A glutamate projects from a helix of the target, a MaoC-like domain-containing protein from Actinomycetes, placing a negative charge beside a stretch of hydrophobic side chains and the edge of a β-sheet. A 63-residue minibinder is modelled against this site. All structures and outcomes here are computed predictions, untested by experiment.

Target: MTDYGSTATVFSQDDLDAFGIVSGGTGLIHTEPEYARTTSFGATLVQGIYLLAVVERQLCELVPNWADGGTISVKFVSPVKTGDEFRVHFASDPDEQNRVQIEAHAGDRVALAGTAQLPA

Starting binder: MPPTVDYVELRSPRPDGTLAPDQAILDVIFDDGTIARYLVERDPDRPGFLRRIEPLSGAAPLV

Modelled complex:
Amino acid sequence: MTDYGSTATVFSQDDLDAFGIVSGGTGLIHTEPEYARTTSFGATLVQGIYLLAVVERQLCELVPNWADGGTISVKFVSPVKTGDEFRVHFASDPDEQNRVQIEAHAGDRVALAGTAQLPA
Amino acid sequence: MPPTVDYVELRSPRPDGTLAPDQAILDVIFDDGTIARYLVERDPDRPGFLRRIEPLSGAAPLV
Repeated sequence: MTDYGSTATVFSQDDLDAFGIVSGGTGLIHTEPEYARTTSFGATLVQGIYLLAVVERQLCELVPNWADGGTISVKFVSPVKTGDEFRVHFASDPDEQNRVQIEAHAGDRVALAGTAQLPA
Repeated sequence: MPPTVDYVELRSPRPDGTLAPDQAILDVIFDDGTIARYLVERDPDRPGFLRRIEPLSGAAPLV
């Protein structure tokens, strides 16, 4: 896998709270640490769409014209907790010039996986 | 039993579309095949950052 990993993103509770305001993703599992501590996760979870936004930001940095027709398609594989190190890896598809494979990790666990279709 | 998210797709505007350059469409595809669609607005001053996500066609707010 030819890959280019980025610097880790670590989400704080303030980050989750701010994203909730922007996105409407304000469920208790994202915004209330006391509630989250009662769950099997033990910590607040990063909104899935926030993870997607981080992936897109990195694509915008790597791909000229990303916002002019780019498409991201991903599955959320496992949750990302506040404080986890979230890292995104991209690999060129050997068979499709305009397609990039995406795999993002929280520590050693795969958190998000999918593809991006580059602008024409 | 309520459906679960299968995958999501974020599509940026195409030159012949009706979206503004800082907008995108987010589809949340559920495992029963239903789709919730959202309008996403990017921050024009910070590429890759979002400033608003708005439900379309009665989609529920994001969780």

At the start, the binder's first strand pairs with the target's edge strand, joining binder Val8 to target Val74 and binder Leu10 to target Ile72 through backbone hydrogen bonds. Binder Arg42 forms a salt bridge with the glutamate, target Glu56. Every mutation below is in the binder, and each mutant is compared with the incumbent, the best design so far.

## Mutant 1

How would F30M change the interaction with the target?

Prediction: It likely wouldn't change it. Neither phenylalanine nor methionine at this position in the binder's second strand makes lasting contact with the target. The starting design remains the incumbent.

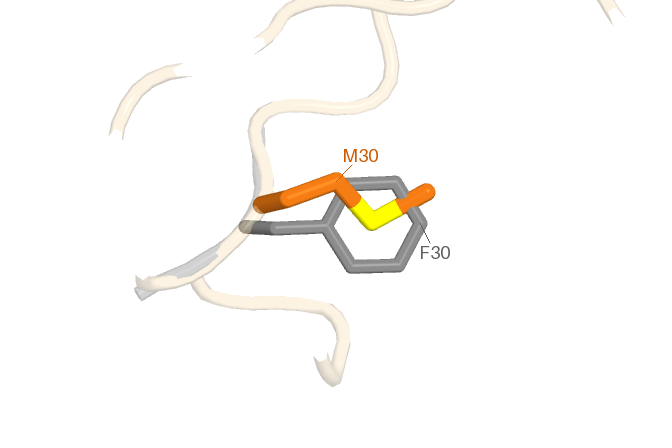
F30M, with no target residue near enough to draw; in close-ups the old side chain is gray, the new one orange and target residues blue. These views use one predicted model apiece and draw its polar contacts as dashes; some don't hold up in repeat predictions, and the text doesn't count them.

## Mutant 2

Is the E9R variant a stronger or weaker binder than the incumbent?

Prediction: Weaker. In the binder's first strand, Arg9 touches target Thr71 as Glu9 did, but binder Arg11 loses its own contact with that threonine. Two arginines on the same face of a strand may crowd or repel each other. Glu9 stays.

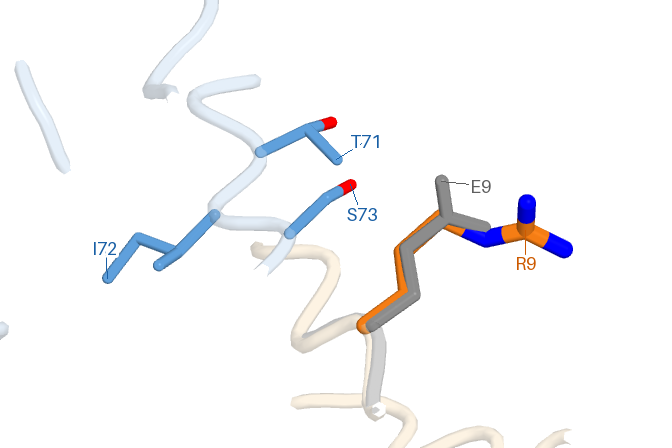
E9R beside target Thr71, Ile72 and Ser73.

## Mutant 3

Would the L50Y variant bind the target more weakly than the incumbent, or more strongly?

Prediction: More strongly, most likely. Leu50, in a binder loop, rests against target Phe19 and Ala53. Tyrosine keeps these contacts, reaches target Ile49 and hydrogen-bonds to target Glu56, while neighbouring binder Phe49 settles against target Ala18 and Phe19. A ring tipped with a hydroxyl seems well suited to a hydrophobic patch bordered by a carboxylate. This mutant becomes the incumbent.

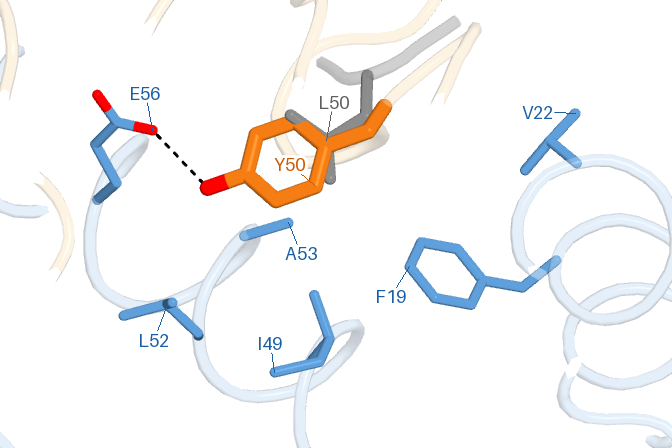
L50Y among target Phe19, Ile49, Ala53 and Glu56.

## Mutant 4

Does L10F+R11Q give tighter, looser or the same binding?

Prediction: Much looser. Both positions lie in the binder's first strand. Phe10 keeps the backbone bond to target Ile72 but trades side-chain contact with it for target Leu52. Gln11 touches target Thr71 as arginine did. Binder Glu9 loses Thr71, and binder Arg42 no longer nestles against target Glu56. The rigid ring may fit poorly between helix and strand, though the two mutations are not separated. Neither is kept.

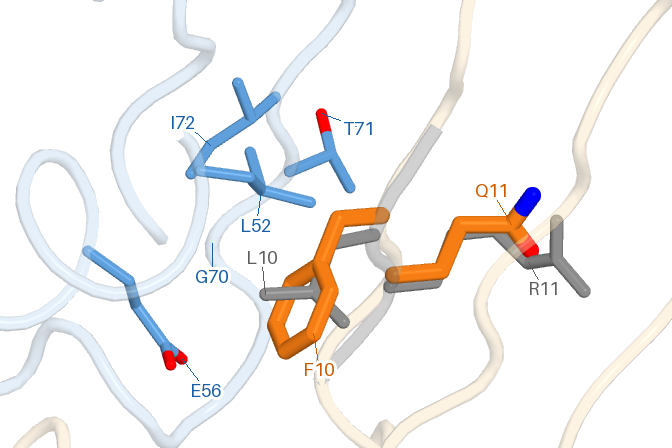
L10F+R11Q near target Leu52, Glu56, Thr71 and Ile72.

## Mutant 5

How would Y7H+F30M+V63F change the interaction with the target?

Prediction: It would strengthen it. At the binder's C-terminus, Val63 only grazes the target, whereas Phe63 lies against target Gly48 and Phe76 and forms a backbone hydrogen bond with Gly48. Binder His7 leans on target Lys75 as tyrosine did, Met30 stays out of contact, and binder Glu9 shifts from target Thr71 to Ser73. Anchoring the tail is a plausible cause, but it is not isolated. All three mutations enter the incumbent.

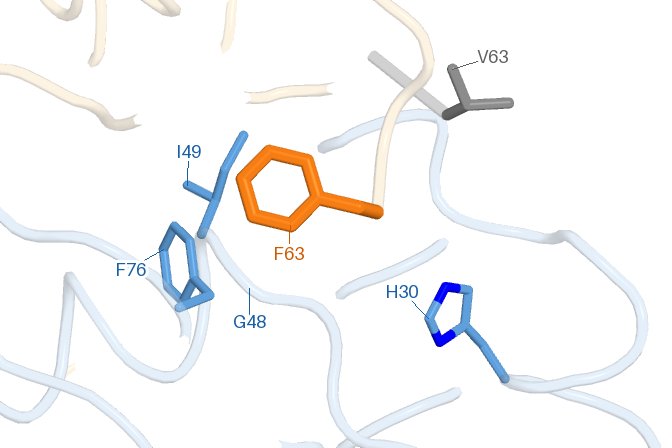
V63F near target Gly48, Ile49 and Phe76, with the old binder laid onto the new pose.

## Mutant 6

Is the I53V variant a stronger or weaker binder than the incumbent?

Prediction: Neither, about on par. In the binder's fourth strand, Ile53 contacts target Phe19 and Ser23. The shorter valine keeps Ser23, exchanges Phe19 for target Ile49 and adds a backbone hydrogen bond to target Val22. Gains and losses appear to balance, and the incumbent stands.

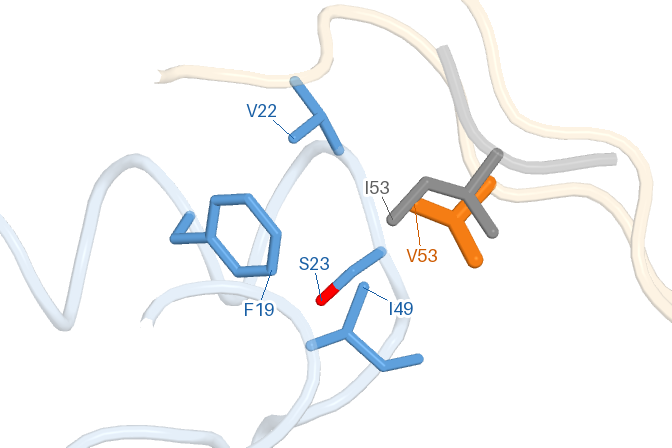
I53V among target Phe19, Val22, Ser23 and Ile49.

## Mutant 7

Would the P47K+Y50I+R51K variant bind more weakly than the incumbent, or more strongly?

Prediction: More weakly, most likely. Binder Ile50 retains only target Ala53, giving up Phe19, Ile49 and the hydrogen bond to Glu56. Binder Phe49 also loses target Ala18, Phe19 and Val22. In the same loop, Lys47 leaves target Arg57 for Cys60 and the backbone of Pro64, while binder Lys51 is as peripheral as arginine was. Losing the tyrosine is the likeliest cause, given what L50Y did alone. The mutant is dropped.

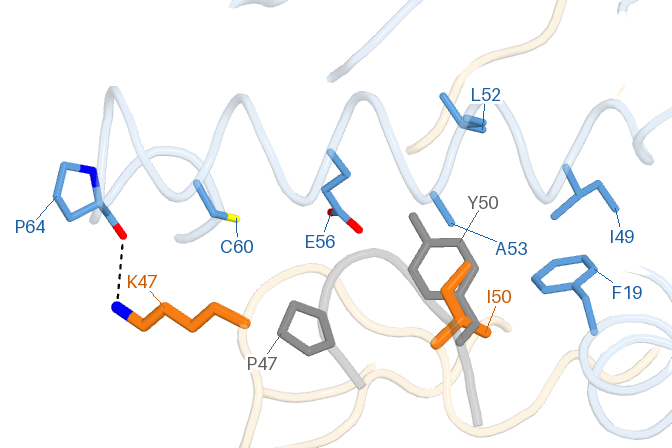
Y50I and P47K with target Phe19, Ile49, Ala53, Glu56, Cys60 and Pro64.

## Mutant 8

Does L62K give tighter, looser or the same binding?

Prediction: About the same. In the binder's tail, lysine preserves leucine's contact with target Gly24 and adds a hydrogen bond to the backbone of target Ser23. Such a bond may gain little if water competes for it. Leu62 stays.

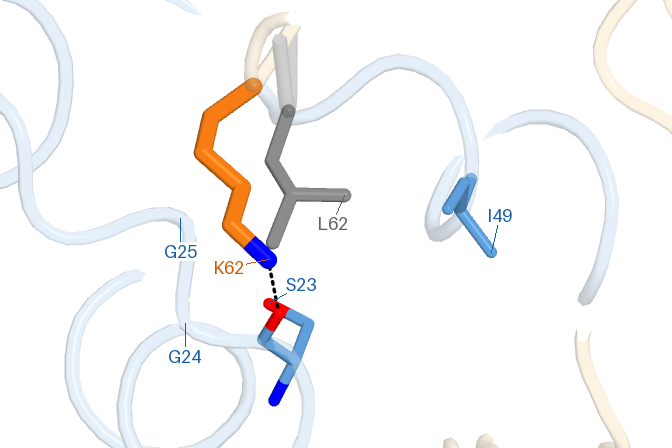
L62K beside target Ser23, Gly24 and Gly25.

## Mutant 9

How would H7S+I53V+F63I change the interaction with the target?

Prediction: It would weaken it. Binder Ser7 scarcely reaches target Lys75, which histidine lay against. Binder Ile63 retains phenylalanine's contacts with target Gly48 and Phe76, and Val53 again bonds to the backbone of target Val22. Since I53V alone is neutral, suspicion falls on the other two mutations, with the clearer contact loss at position 7. None is adopted.

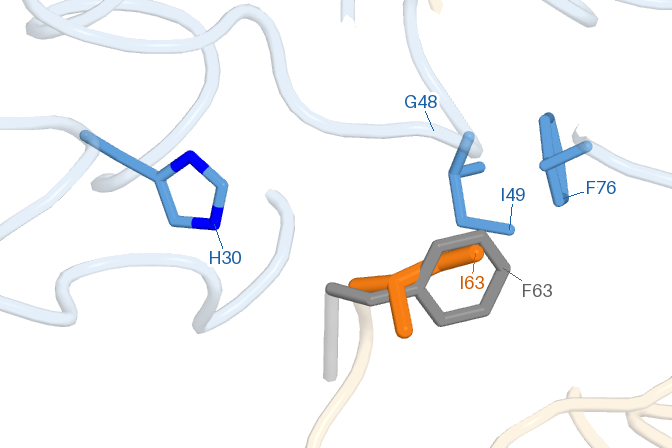
F63I near target Gly48, Ile49 and Phe76.

## Mutant 10

Is the L10A+I53V variant a stronger or weaker binder than the incumbent?

Prediction: Weaker. Binder Ala10 keeps the backbone bond to target Ile72 but loses leucine's packing against target Leu52, Glu56 and Ile72. Binder Val53 behaves as it does alone, so the shortened side chain at position 10 is probably responsible. Strand pairing apparently needs this hydrophobic support, and the incumbent holds.

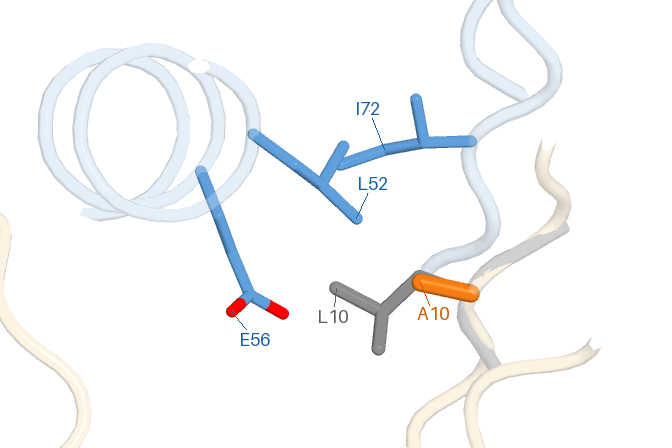
L10A facing target Leu52, Glu56 and Ile72.

## Mutant 11

Would the P15A+L26Y+F63Y variant bind more weakly than the incumbent, or more strongly?

Prediction: More weakly, most likely. Binder Tyr63 makes backbone bonds to target Gly48 and Ile49 but loses the ring's packing against Gly48 and Phe76. In the binder's second strand, Tyr26 extends beyond target Ile49 to Leu52, which binder Leu10 no longer touches. Binder Ala15 gives up a faint loop contact with target Asp68. Either tyrosine might disturb the hydrophobic fit, and the mutant is set aside.

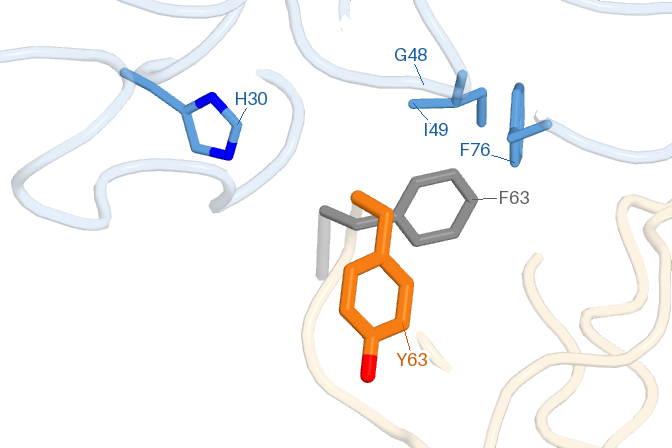
F63Y near target Gly48, Ile49 and Phe76.

## Mutant 12

Does H7K+P21I+R51T give tighter, looser or the same binding?

Prediction: Looser. Binder Lys7 still touches target Lys75, but brings like charges together. Binder Ile21 loses proline's slight contact with target Ala67, and Thr51, like arginine, only brushes target Val22. Elsewhere, binder Leu10 loses target Glu56. Repulsion or a more flexible loop could contribute, but the contacts do not settle it. The incumbent is unchanged.

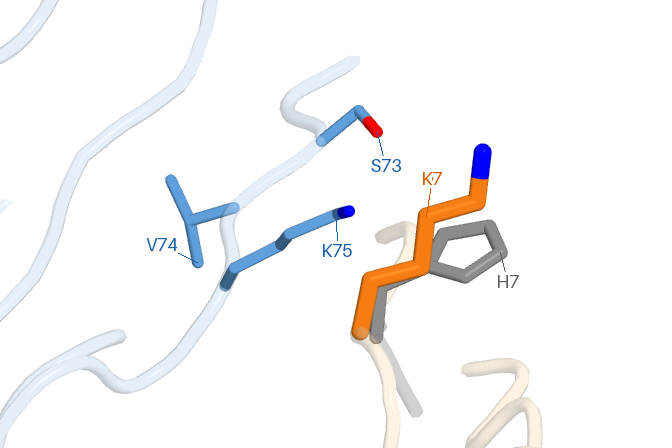
H7K beside target Ser73, Val74 and Lys75.

## Mutant 13

How would P13Q+I53V+F63S change the interaction with the target?

Prediction: It likely wouldn't change it. Binder Gln13 remains marginal near target Ala67, and Val53 bonds to the backbone of target Val22. Binder Ser63 abandons target Gly48 and Phe76 altogether. The contacts do not explain why this costs so little, and the result cautions against treating Phe63 as essential. The incumbent stays.

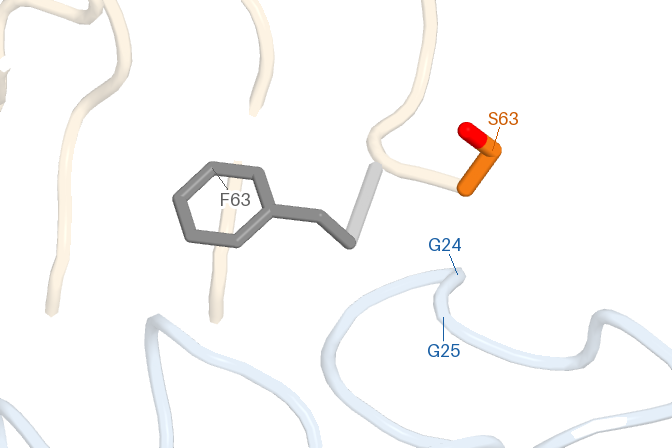
F63S near target Gly24 and Gly25, with the old binder laid onto the new pose.

## Mutant 14

Is the D6R+V8T+R42T variant a stronger or weaker binder than the incumbent?

Prediction: Far weaker. Binder Arg6 loses aspartate's salt bridge to target Lys75, and Thr42, in the third strand, loses arginine's bridge to target Glu56. Binder Thr8 touches target Leu52 but forfeits valine's backbone bond to target Val74 and its contact with Phe76. Charge pairing and strand pairing fail together, so no single mutation can be blamed. All are discarded.

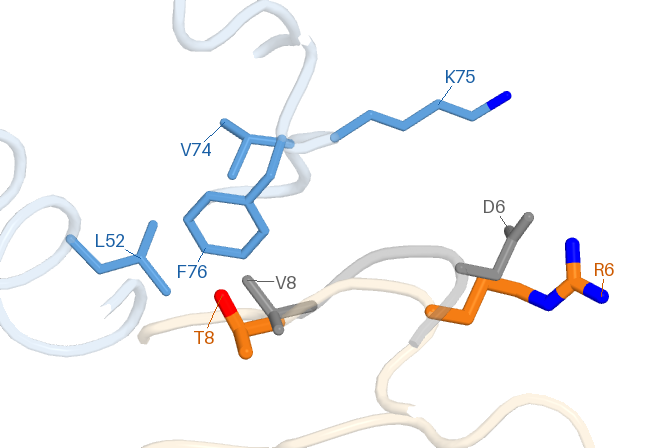
V8T and D6R with target Leu52, Val74, Lys75 and Phe76.

## Mutant 15

Would the L62Q variant bind more weakly than the incumbent, or more strongly?

Prediction: Probably neither; roughly equal. Glutamine exchanges leucine's contact with target Gly24 for a hydrogen bond to the backbone of target Gly27. As with lysine, this tail position seems indifferent to polarity. Leu62 is retained.

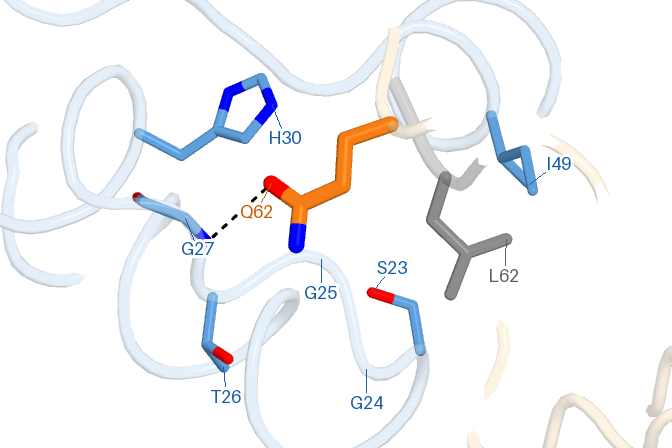
L62Q along the target segment from Ser23 to Gly27.

## Mutant 16

Does P13A+I53V give tighter, looser or the same binding?

Prediction: Tighter. Pro13, in the loop after the binder's first strand, only skims target Ala67 and Gly69. Alanine forms a backbone hydrogen bond with Ala67, and binder Ser12 gains contact with Gly69. Binder Val53 touches target Ser23 and Ile49. Because I53V alone is neutral, Ala13 probably drives the gain. It has the backbone NH that proline lacks, but so does glutamine, which made no such bond, so small size may matter too. Both mutations join the incumbent.

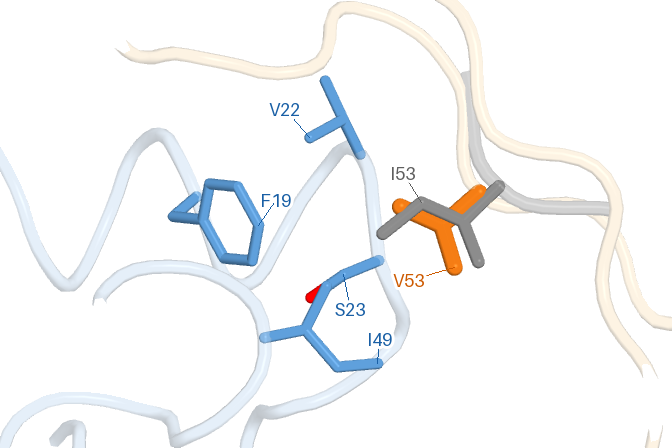
I53V among target Phe19, Val22, Ser23 and Ile49.

## Mutant 17

How would L26K+R42E change the interaction with the target?

Prediction: It would weaken it greatly. Binder Lys26 leaves target Ile49 and takes over the salt bridge to target Glu56, while binder Glu42 pairs with target Arg57. The first strand's contacts also rearrange, and binder Asp6 loses its bridge to target Lys75. The new charge pairs apparently cannot repay the lost packing and disturbed strand. Neither mutation is kept.

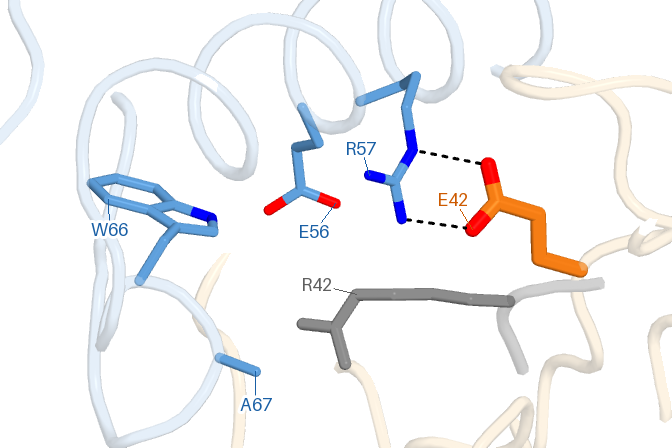
R42E near target Glu56 and Arg57.

## What the target wants

The best design is mutant 16, carrying Y7H+P13A+F30M+L50Y+I53V+V63F. It is predicted to bind far better than the start, with a confidently modelled interface.

Final binder: MPPTVDHVELRSARPDGTLAPDQAILDVIMDDGTIARYLVERDPDRPGFYRRVEPLSGAAPLF

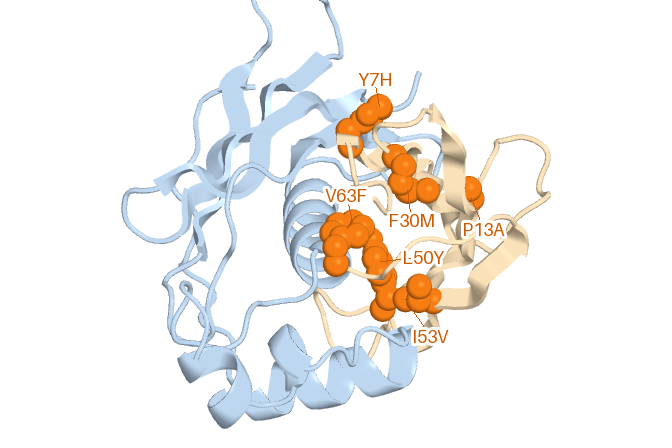
The final complex, with the target pale blue, the binder pale orange and side chains that differ from the start as orange spheres.

The predictions favor a binder strand paired with the target's sheet edge, with Val8 against target Val74 and Phe76, and a medium-sized aliphatic side chain, Leu10, among target Leu52, Glu56 and Ile72. Just beyond, small residues, binder Ser12 and Ala13, follow the target loop from Trp66 to Gly70.

On the helices, they favor binder Tyr50, which covers target Phe19, Ile49 and Ala53 while bonding to Glu56, with hydrophobic support from binder Phe49 and Leu26. The best design also keeps complementary charges: binder Asp6 opposite target Lys75, and binder Arg42 opposite target Glu56. Binder positions 30, 53 and 62 tolerate the substitutions tried, and the value of Phe63 is uncertain.

The predictions disfavor arginine at binder position 9. Judging from combined mutations, they also argue against shrinking or enlarging Leu10, removing Tyr50, placing positive charges opposite target Lys75, and replacing Arg42.